# Fitting a minibinder to a DUF3558 protein

The target is a DUF3558 domain-containing protein from Amycolatopsis, possibly just one domain of it: MAAADVLKSMDACTVLNQLLAGQGFDQGERKTTRNECVATKLDYGGLGIALDPVQNLAELQAQLPGTTGLQISGRKALMGQPSGPGSCEVGLEVDEHARAVVIASISRSDLRDQVCTAAQELATKLEPVLPRG

The starting design is a 77-residue minibinder: MKKVRLDIELVVDKKKKEGVYKIKDKKTKEVLIKEKFDDKDEDFKKIYKERIENAMLLTDYKNGIYTFVQDIEVEVD

The two are predicted to dock like this:
């Protein structure tokens, strides 16, 4: 089974709720038509994931200029800040046609500089759940 | 003094220059306000330019769909 097909069978909110269990987030909610989920915590911000079976990591690099490369548990990844210093995305390679993206947003000014660390921590929890391409 | 949790959503289609703004009760999911707008609407220009402060941005880059999500608590009397 192709990795992109495995992503289609996964439910982003089921996954996100499992990864955030016990951390004080509200239950994850779908806000878009994609396999994407966001969970918020009052007075903090939000975390989310998008399981994208049709766009790859190179496309993310073109879509979000200024990303830097890194590895998450040995999986190729990109990290960037799409809407300024209070947000951060970590894209994880799934295969040549698919990716998973972790999204973090921290609204509290005293915690804002932790946003990319938060994104990387969630990406580290997500990585072992992703199919290998 | 009462506190109410609100789920604020703004969905902007950058290609069509249209958007939908919603405010929902966070617990009940009841839609309290829903407004549609386009780029000729002064409310659209105001909402788009001001952006919801501290909103989480979910971006569908390929289709140009920008979704702003904010979970707030407000006091009502």
């Amino acid at each position: 089974m192709a990795a992109a097909d495995v992503l289609k069978s996964m439910d982003a909110c089921t996954v996100l709720n499992q990864l955030l269990a016990g951390q004080g987030f509200d239950q994850g909610e779908r806000k878009t038509t994609r396999n994407e989920c966001v969970a918020t915590k009052l007075d903090y911000g939000g975390l989310g994931i998008a399981l994208d079976p049709v766009q790859n990591l190179a496309e993310l690099q073109a879509q979000l200029p200024g990303t830097t490369g890194l590895q998450i548990s040995g999986r190729k990844a990109l990290m960037g800040q799409p809407s300024g210093p209070g947000s951060c995305e970590v894209g994880l390679e799934v295969d040549e046609h698919a990716r998973a993206v972790v999204i973090a947003s921290i609204s509290r000014s005293d915690l804002r500089d932790q946003v990319c660390t938060a994104a990387q921590e969630l990406a580290t929890k997500l990585e072992p759940v992703l199919p290998r391409g | 003094m009462k506190k109410v949790r609100l789920d604020i959503e703004l969905v902007v289609d950058k290609k069509k220059k249209e958007g939908v703004y919603k405010i929902k009760d966070k617990k009940t999911k009841e839609v309290l306000i829903k407004e549609k707008f386009d780029d000729k609407d002064e409310d659209f220009k105001k909402i788009y330019k001001e952006r919801i402060e501290n909103a989480m941005l979910l971006t569908d880059y390929k289709n140009g769909i920008y979704t702003f999500v904010q979970d707030i608590e407000v006091e009502v009397d």

The site spans target strands bearing Val38, Thr40, Gly46, Ile103 and Ser105, loops bearing Asp26, Glu29, Lys31 and Arg34, and helical Leu60 and Gln63. All structures and outcomes here come from a prediction model, and real binding may differ.

Each variant mutates the binder and is compared with the running best, initially the starting design. Its mutations carry forward only if it takes that place.

## The binder's loops and charged positions

What happens with p.Tyr61Lys in a loop and p.Asp71Glu in strand 5?

Prediction: The variant scores far below the running best. Tyr61 lay against target Leu60 and Gln63, and Asp71 hydrogen-bonded to target Thr40. Lysine may replace the ring poorly, but the model cannot place this binder reliably, so its contacts are unknown.

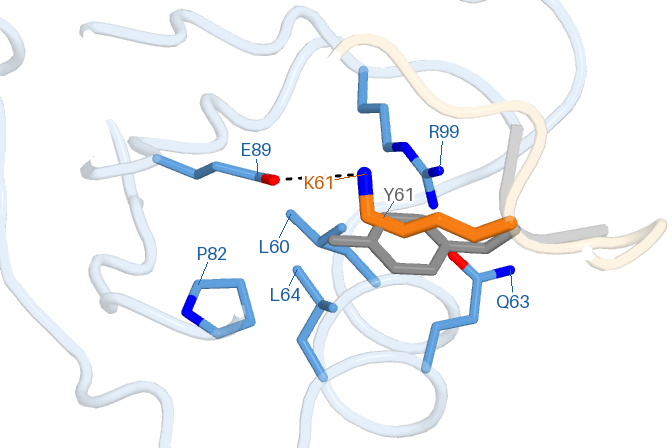
Mutation p.Tyr61Lys near target Leu60 and Gln63, with the old side chain gray, the new one orange and target residues blue. Dashes in these pictures mark polar contacts in a single prediction; the description keeps to bonds found in a majority of the models.

How do p.Asp60Asn in strand 4 and p.Glu73Asp in strand 5 fare?

Prediction: The calculation strongly disfavors them and finds no dependable binding mode. Neutral asparagine cannot reproduce Asp60's salt bridge to target Arg34, while shortening Glu73 may withdraw it from target Leu42.

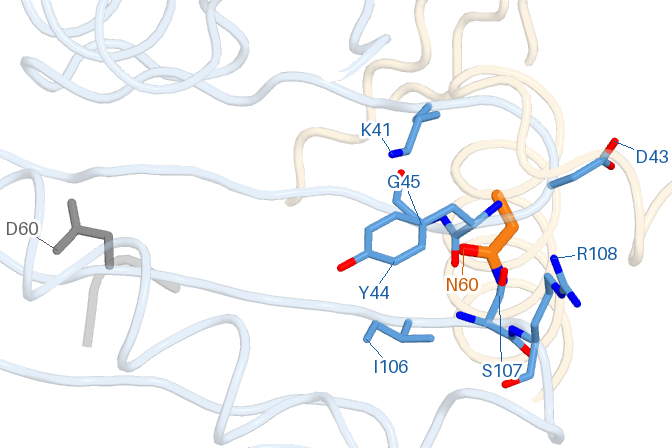
Mutation p.Asp60Asn, overlaid on the earlier pose, with target Lys41, Asp43 and Tyr44.

What about the loop mutation p.Lys26Phe with p.Asp60Gln?

Prediction: The modelled interface deteriorates sharply, leaving the placement uncertain. Both mutations remove a charge that formed a salt bridge, Lys26 with target Glu29 and Asp60 with target Arg34.

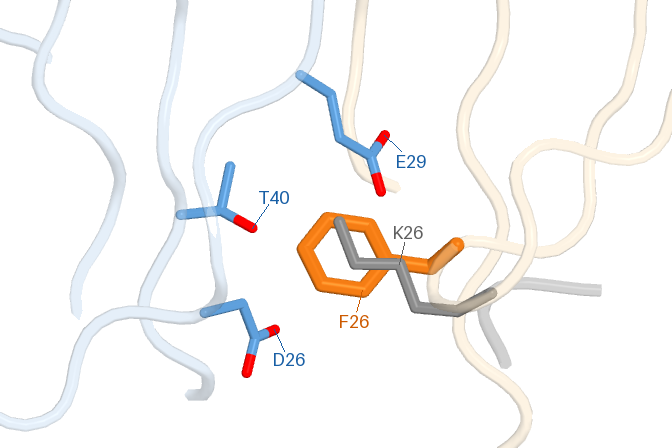
Mutation p.Lys26Phe, overlaid on the earlier pose, with target Asp26 and Glu29.

Suppose p.Lys26Phe comes with p.Lys62Glu in a loop and p.Ile72Leu in strand 5?

Prediction: This scores far lower, and the binder shifts. Phe26 touches target Asp26 but cannot pair with target Glu29. Glu62 loses lysine's contact with target Gln55, and position 72, previously grazing target Leu42, has no stable partner.

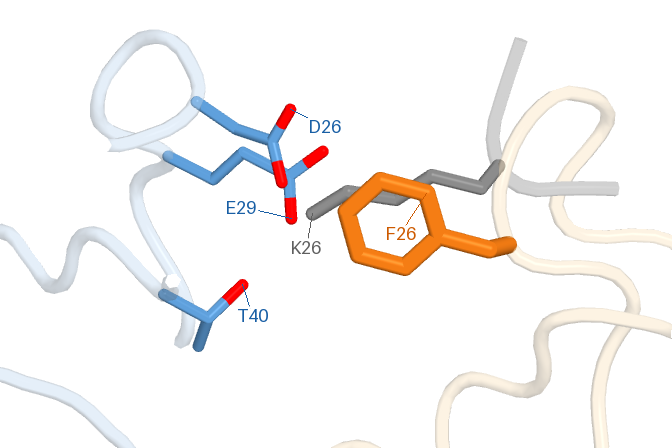
Mutation p.Lys26Phe beside target Asp26, Glu29 and Thr40.

What follows from p.Lys26Arg with p.Asn54Asp in helix 1?

Prediction: The variant scores below the running best. Arg26 pairs with target Asp26 and Glu29, and Asp54 gains a salt bridge to target Arg112. However, arginine also approaches the positive target Lys31, which binder Leu58 stops touching. Extra salt bridges need not mean a better design.

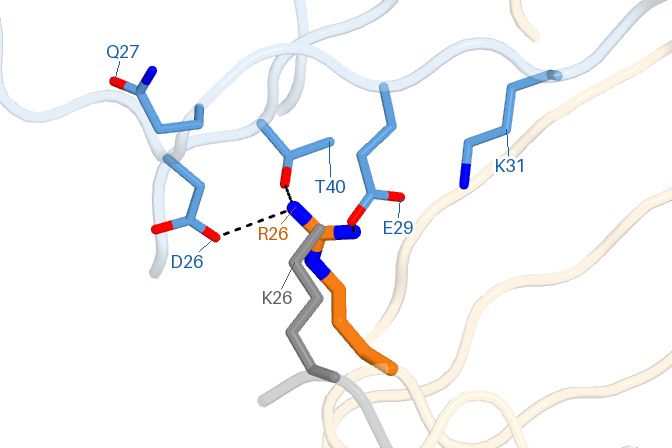
Mutation p.Lys26Arg among target Asp26, Glu29 and Lys31.

## Strand 4 and its neighbors

How does the site take p.Ala55His in a loop and p.Met56Phe in strand 4?

Prediction: The modelled interface deteriorates. Met56 nestled against target Val38, Gly46, Leu47, Ile103 and Ser105, whereas Phe56 only brushes the surface. His55 reaches target Gly86, but binder Leu58 and Thr67 leave target Thr32. The rigid ring may not fit where flexible methionine did.

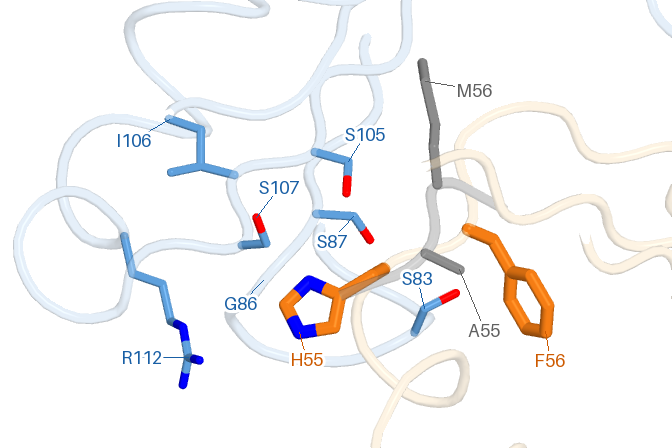
Mutations p.Met56Phe and p.Ala55His near target Ser83, Gly86 and Ser105.

What of p.Arg5Lys in strand 1 with p.Met56Val?

Prediction: The score is essentially unchanged, and the running best stays. Lys5 keeps the salt bridge to target Asp26 but loses target Leu42. Val56 still meets target Val38, Gly46 and Ser105, suggesting that a compact hydrophobic side chain suffices.

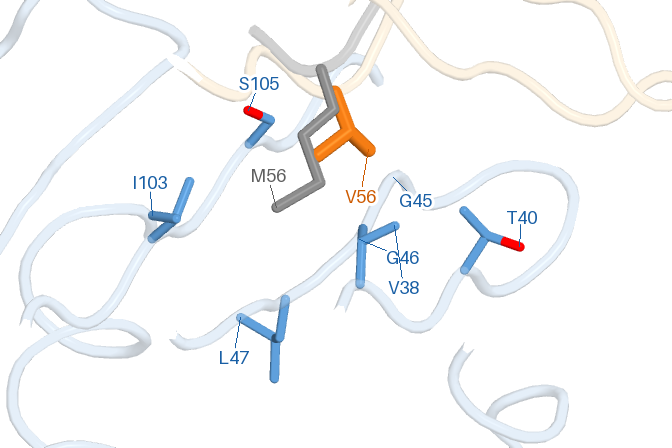
Mutation p.Met56Val beside target Val38, Gly46 and Ser105.

Where does p.Tyr61Phe lead when joined by p.Val69Glu in strand 5?

Prediction: The pair is heavily disfavored, with no reliable pose. Phenylalanine keeps the ring that met target Leu60 and Gln63 but lacks the hydroxyl. Glutamate puts a charge where Val69 rested on target Lys31. Either could be responsible.

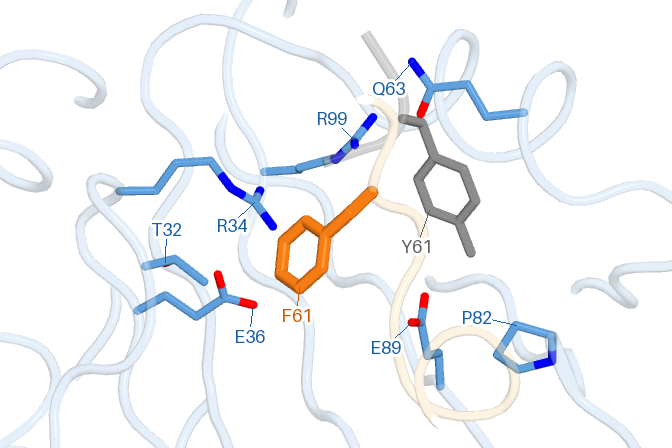
Mutation p.Tyr61Phe, overlaid on the earlier pose, with target Arg34, Gln63 and Glu89.

What if strand 4 takes p.Met56Tyr, p.Thr59Glu and p.Asp60Tyr?

Prediction: The variant falls far below the running best and cannot be docked with confidence. Position 56 again receives a bulky ring, while Thr59 and Asp60, both bonded to target Arg34, change together.

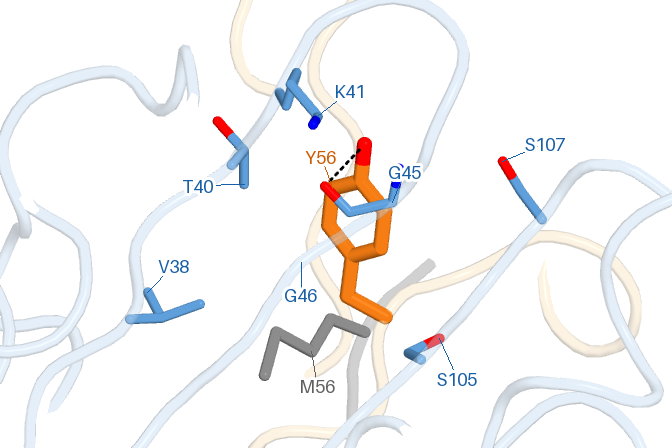
Mutation p.Met56Tyr near target Val38, Gly46 and Ser105.

And if that strand takes p.Met56Val and p.Thr59Ile?

Prediction: The modelled interface improves, and this becomes the running best. Val56 sits against target Val38, Gly46 and Ser105. Ile59 retains the backbone hydrogen bond to target Arg34 and adds nonpolar contact with target Pro82. Binder Leu57 gains a backbone bond to target Ser105, and Tyr61 reaches target Glu89. The earlier Val56 variant made no headway, which points toward isoleucine, although that variant also changed position 5.

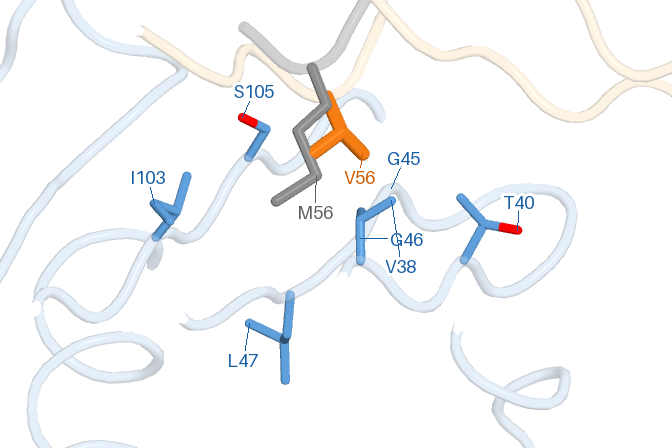
Mutation p.Met56Val with target Val38, Gly46, Ile103 and Ser105.

How does the calculation treat p.Ile59Glu with p.Glu73Ala?

Prediction: It disfavors them strongly. Glu59 keeps the backbone bond to target Arg34, but trades contact with target Pro82 for a probably repulsive approach to target Glu89. Small Ala73 hardly reaches target Leu42, against which glutamate had rested.

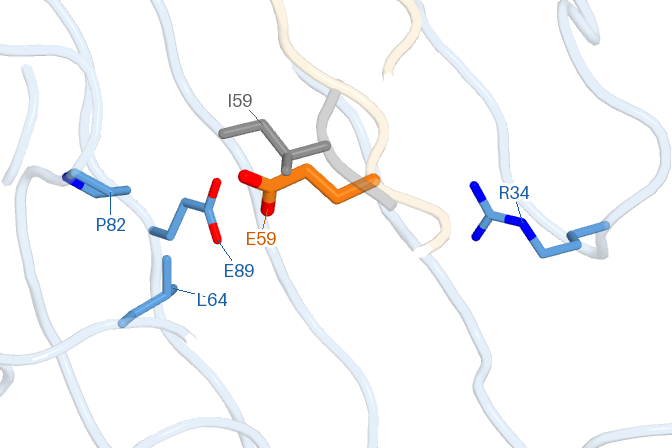
Mutation p.Ile59Glu among target Arg34, Pro82 and Glu89.

## Helix 1 and the rim of the site

What comes of the loop mutation p.Lys29Asn with p.Asn54Phe and p.Asp60Tyr?

Prediction: The score drops steeply, and no trustworthy pose emerges. The charges that paired Lys29 with target Glu29 and Asp60 with target Arg34 are gone. Phenylalanine also brings a greasy ring where Asn54 skimmed the polar target Ser107 and Arg112.

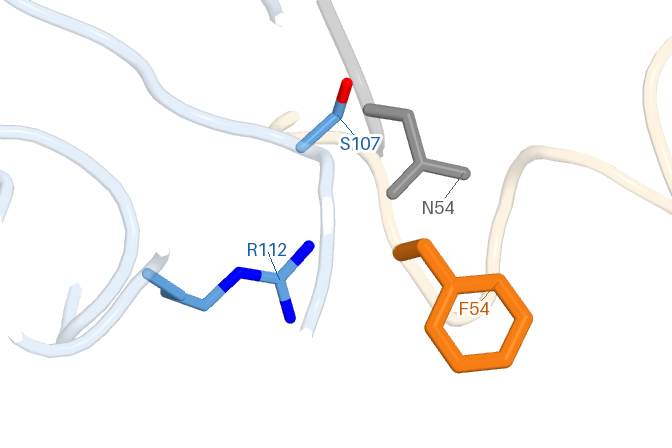
Mutation p.Asn54Phe, overlaid on the earlier pose, with target Ser107 and Arg112.

What about p.Leu57Phe in strand 4 with p.Tyr61Ala?

Prediction: The modelled interface deteriorates greatly, and the binder's position becomes unclear. Alanine cannot match Tyr61, which covered target Leu60, Gln63 and Leu64 and hydrogen-bonded to target Glu89. Added bulk at 57 might also disturb its backbone bond to target Ser105.

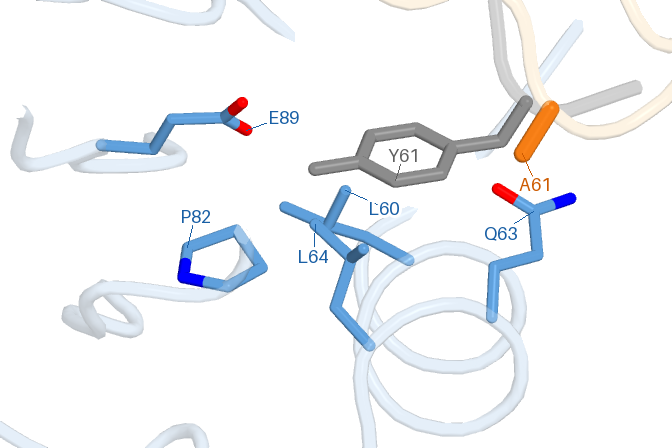
Mutation p.Tyr61Ala near target Leu60, Gln63, Leu64 and Glu89.

How do p.Asn54Gln, p.Asp60Tyr and p.Val69Tyr fare together?

Prediction: They score far below the running best, without a credible pose. Asn54 was only marginally engaged, so the likelier costs are losing Asp60's charge at target Arg34 and crowding target Lys31 with a ring at 69.

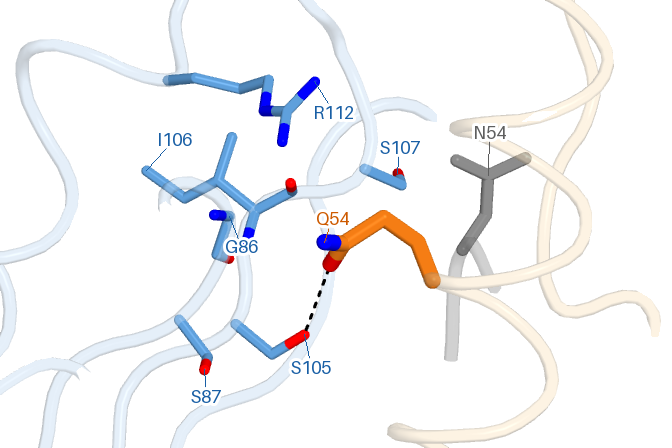
Mutation p.Asn54Gln near target Ser105, Ser107 and Arg112.

What happens when strand 1 takes p.Arg5Leu and p.Glu9Tyr, alongside p.Asn54Glu?

Prediction: The calculation strongly disfavors the variant and cannot settle its placement. Leucine forfeits Arg5's salt bridge to target Asp26, and tyrosine removes an acid near target Lys31. Glu54 might complement target Arg112, but there is no dependable structure to check.

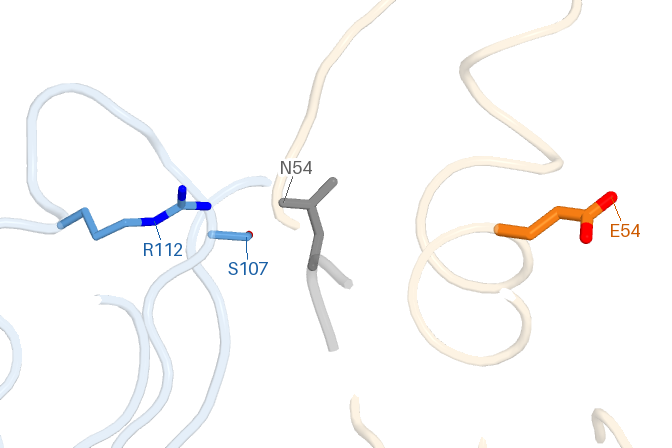
Mutation p.Asn54Glu, overlaid on the earlier pose, with target Ser107 and Arg112.

What of the consecutive mutations p.Asp60Glu, p.Tyr61Phe and p.Lys62Tyr?

Prediction: The score is far lower, and the docking is unresolved. Glu60 keeps the charge that paired with target Arg34 but changes its reach. Phe61 lacks the hydroxyl to bond with target Glu89, and a ring replaces the lysine touching target Gln55. Chemically similar substitutions are not necessarily safe.

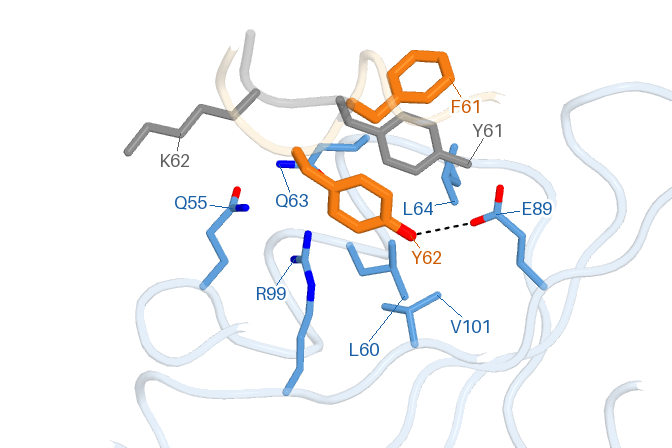
Mutations p.Tyr61Phe and p.Lys62Tyr near target Gln55, Leu60, Gln63 and Glu89.

## Around target Ser83 and Thr40

What follows from p.Asp43Glu in helix 1, p.Leu57Pro and p.Asp71Leu?

Prediction: The variant scores above the running best and replaces it. Position 57 gives up its backbone bond to target Ser105, but proline fits against target Ser87 and Ile103, while binder Ala55 now bonds to that Ser105. Leu71 lies on target Thr40 and Leu42, exchanging a hydrogen bond for nonpolar contact and removing a negative charge near target Asp26. Position 43 has no lasting contact before or after. The gain plausibly comes from 57, 71 or both.

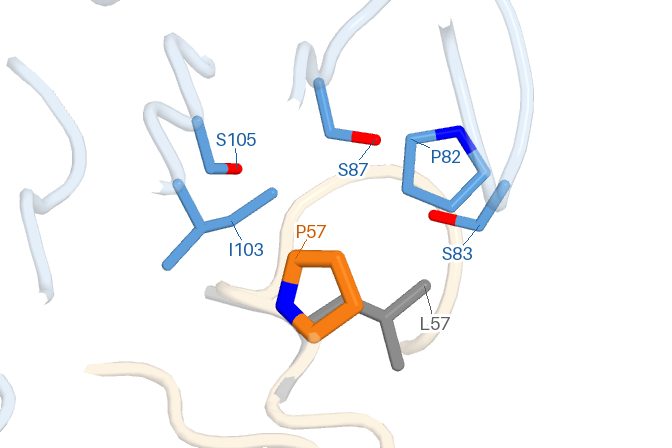
Mutation p.Leu57Pro beside target Ser83, Ser87, Ile103 and Ser105.

How do p.Ile52Lys in helix 1 and p.Ala55Gly fare?

Prediction: The calculation favors them, making this the running best. Ile52 had no stable partner, whereas long, polar Lys52 reaches target Ser83, as binder Pro57 now does too. Gly55 preserves the backbone bond to target Ser105, and its flexibility may help the loop settle. Their contributions cannot be separated.

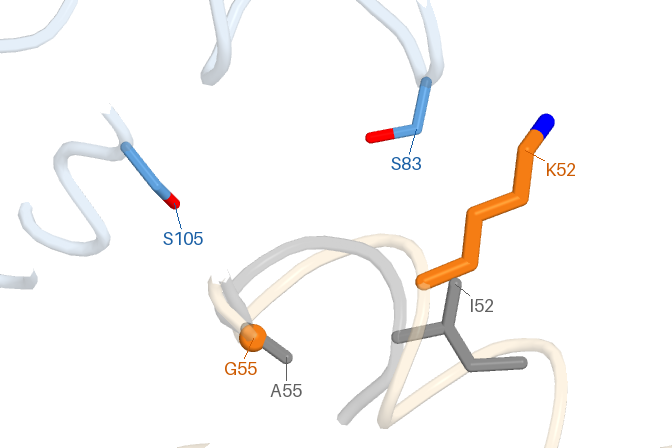
Mutations p.Ala55Gly and p.Ile52Lys with target Ser83 and Ser105.

What if strand 5 takes p.Gln70Arg and p.Leu71Ile?

Prediction: The modelled interface deteriorates. Ile71 keeps target Thr40 but loses target Leu42, perhaps because it branches closer to the backbone than leucine. Arg70 loses glutamine's faint contact with target Ser107, and binder Pro57 leaves target Ser83.

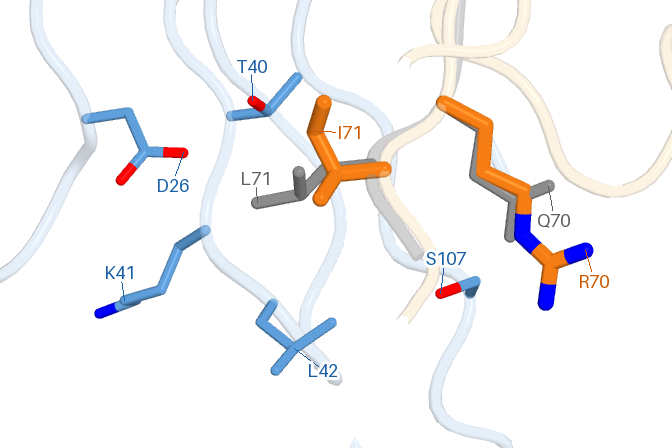
Mutations p.Leu71Ile and p.Gln70Arg near target Thr40, Leu42 and Ser107.

## What the target asks of a binder

The best design overall carries p.Asp43Glu, p.Ile52Lys, p.Ala55Gly, p.Met56Val, p.Leu57Pro, p.Thr59Ile and p.Asp71Leu. It scores far above the start, with a confidently predicted interface.

Its sequence is: MKKVRLDIELVVDKKKKEGVYKIKDKKTKEVLIKEKFDDKDEEFKKIYKERKENGVPLIDYKNGIYTFVQLIEVEVD

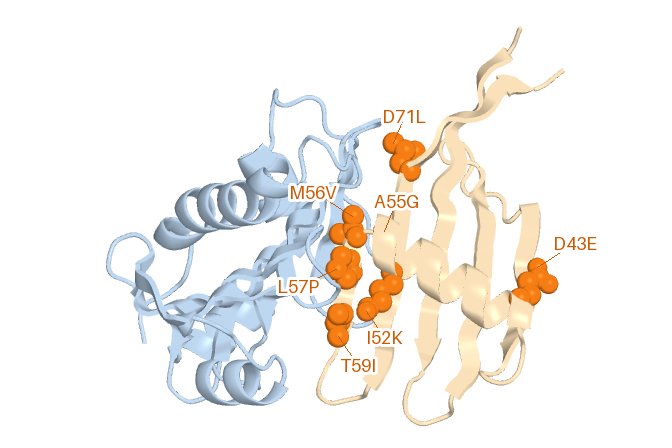
The final complex, with the target pale blue, the binder pale orange and side chains that differ from the start as orange spheres.

The predictions favor a compact, nonpolar core along binder strand 4. Val56, Pro57 and Leu58 cover the surface around target Val38 and Ile103, and Ile59 meets target Pro82. Backbone hydrogen bonds from Gly55 to target Ser105 and from Ile59 to target Arg34 hold the ends. On either side, Lys52 reaches target Ser83, and Leu71 spans target Thr40 and Leu42.

At the rim, they favor positive binder residues at 5, 26 and 29 facing target Asp26 and Glu29, and acids at 7 and 9 facing target Lys31. They also favor keeping Asp60 against target Arg34, although its salt bridge is absent from the final model, and Tyr61, with a ring for target Leu60 and Gln63 and a hydroxyl for target Glu89.

Variants with an aromatic ring at 26 or 56, glutamate at 59, or any tested replacement of Asp60 or Tyr61 are all disfavored. Because every variant combines mutations, these are patterns to avoid rather than proven effects of single residues.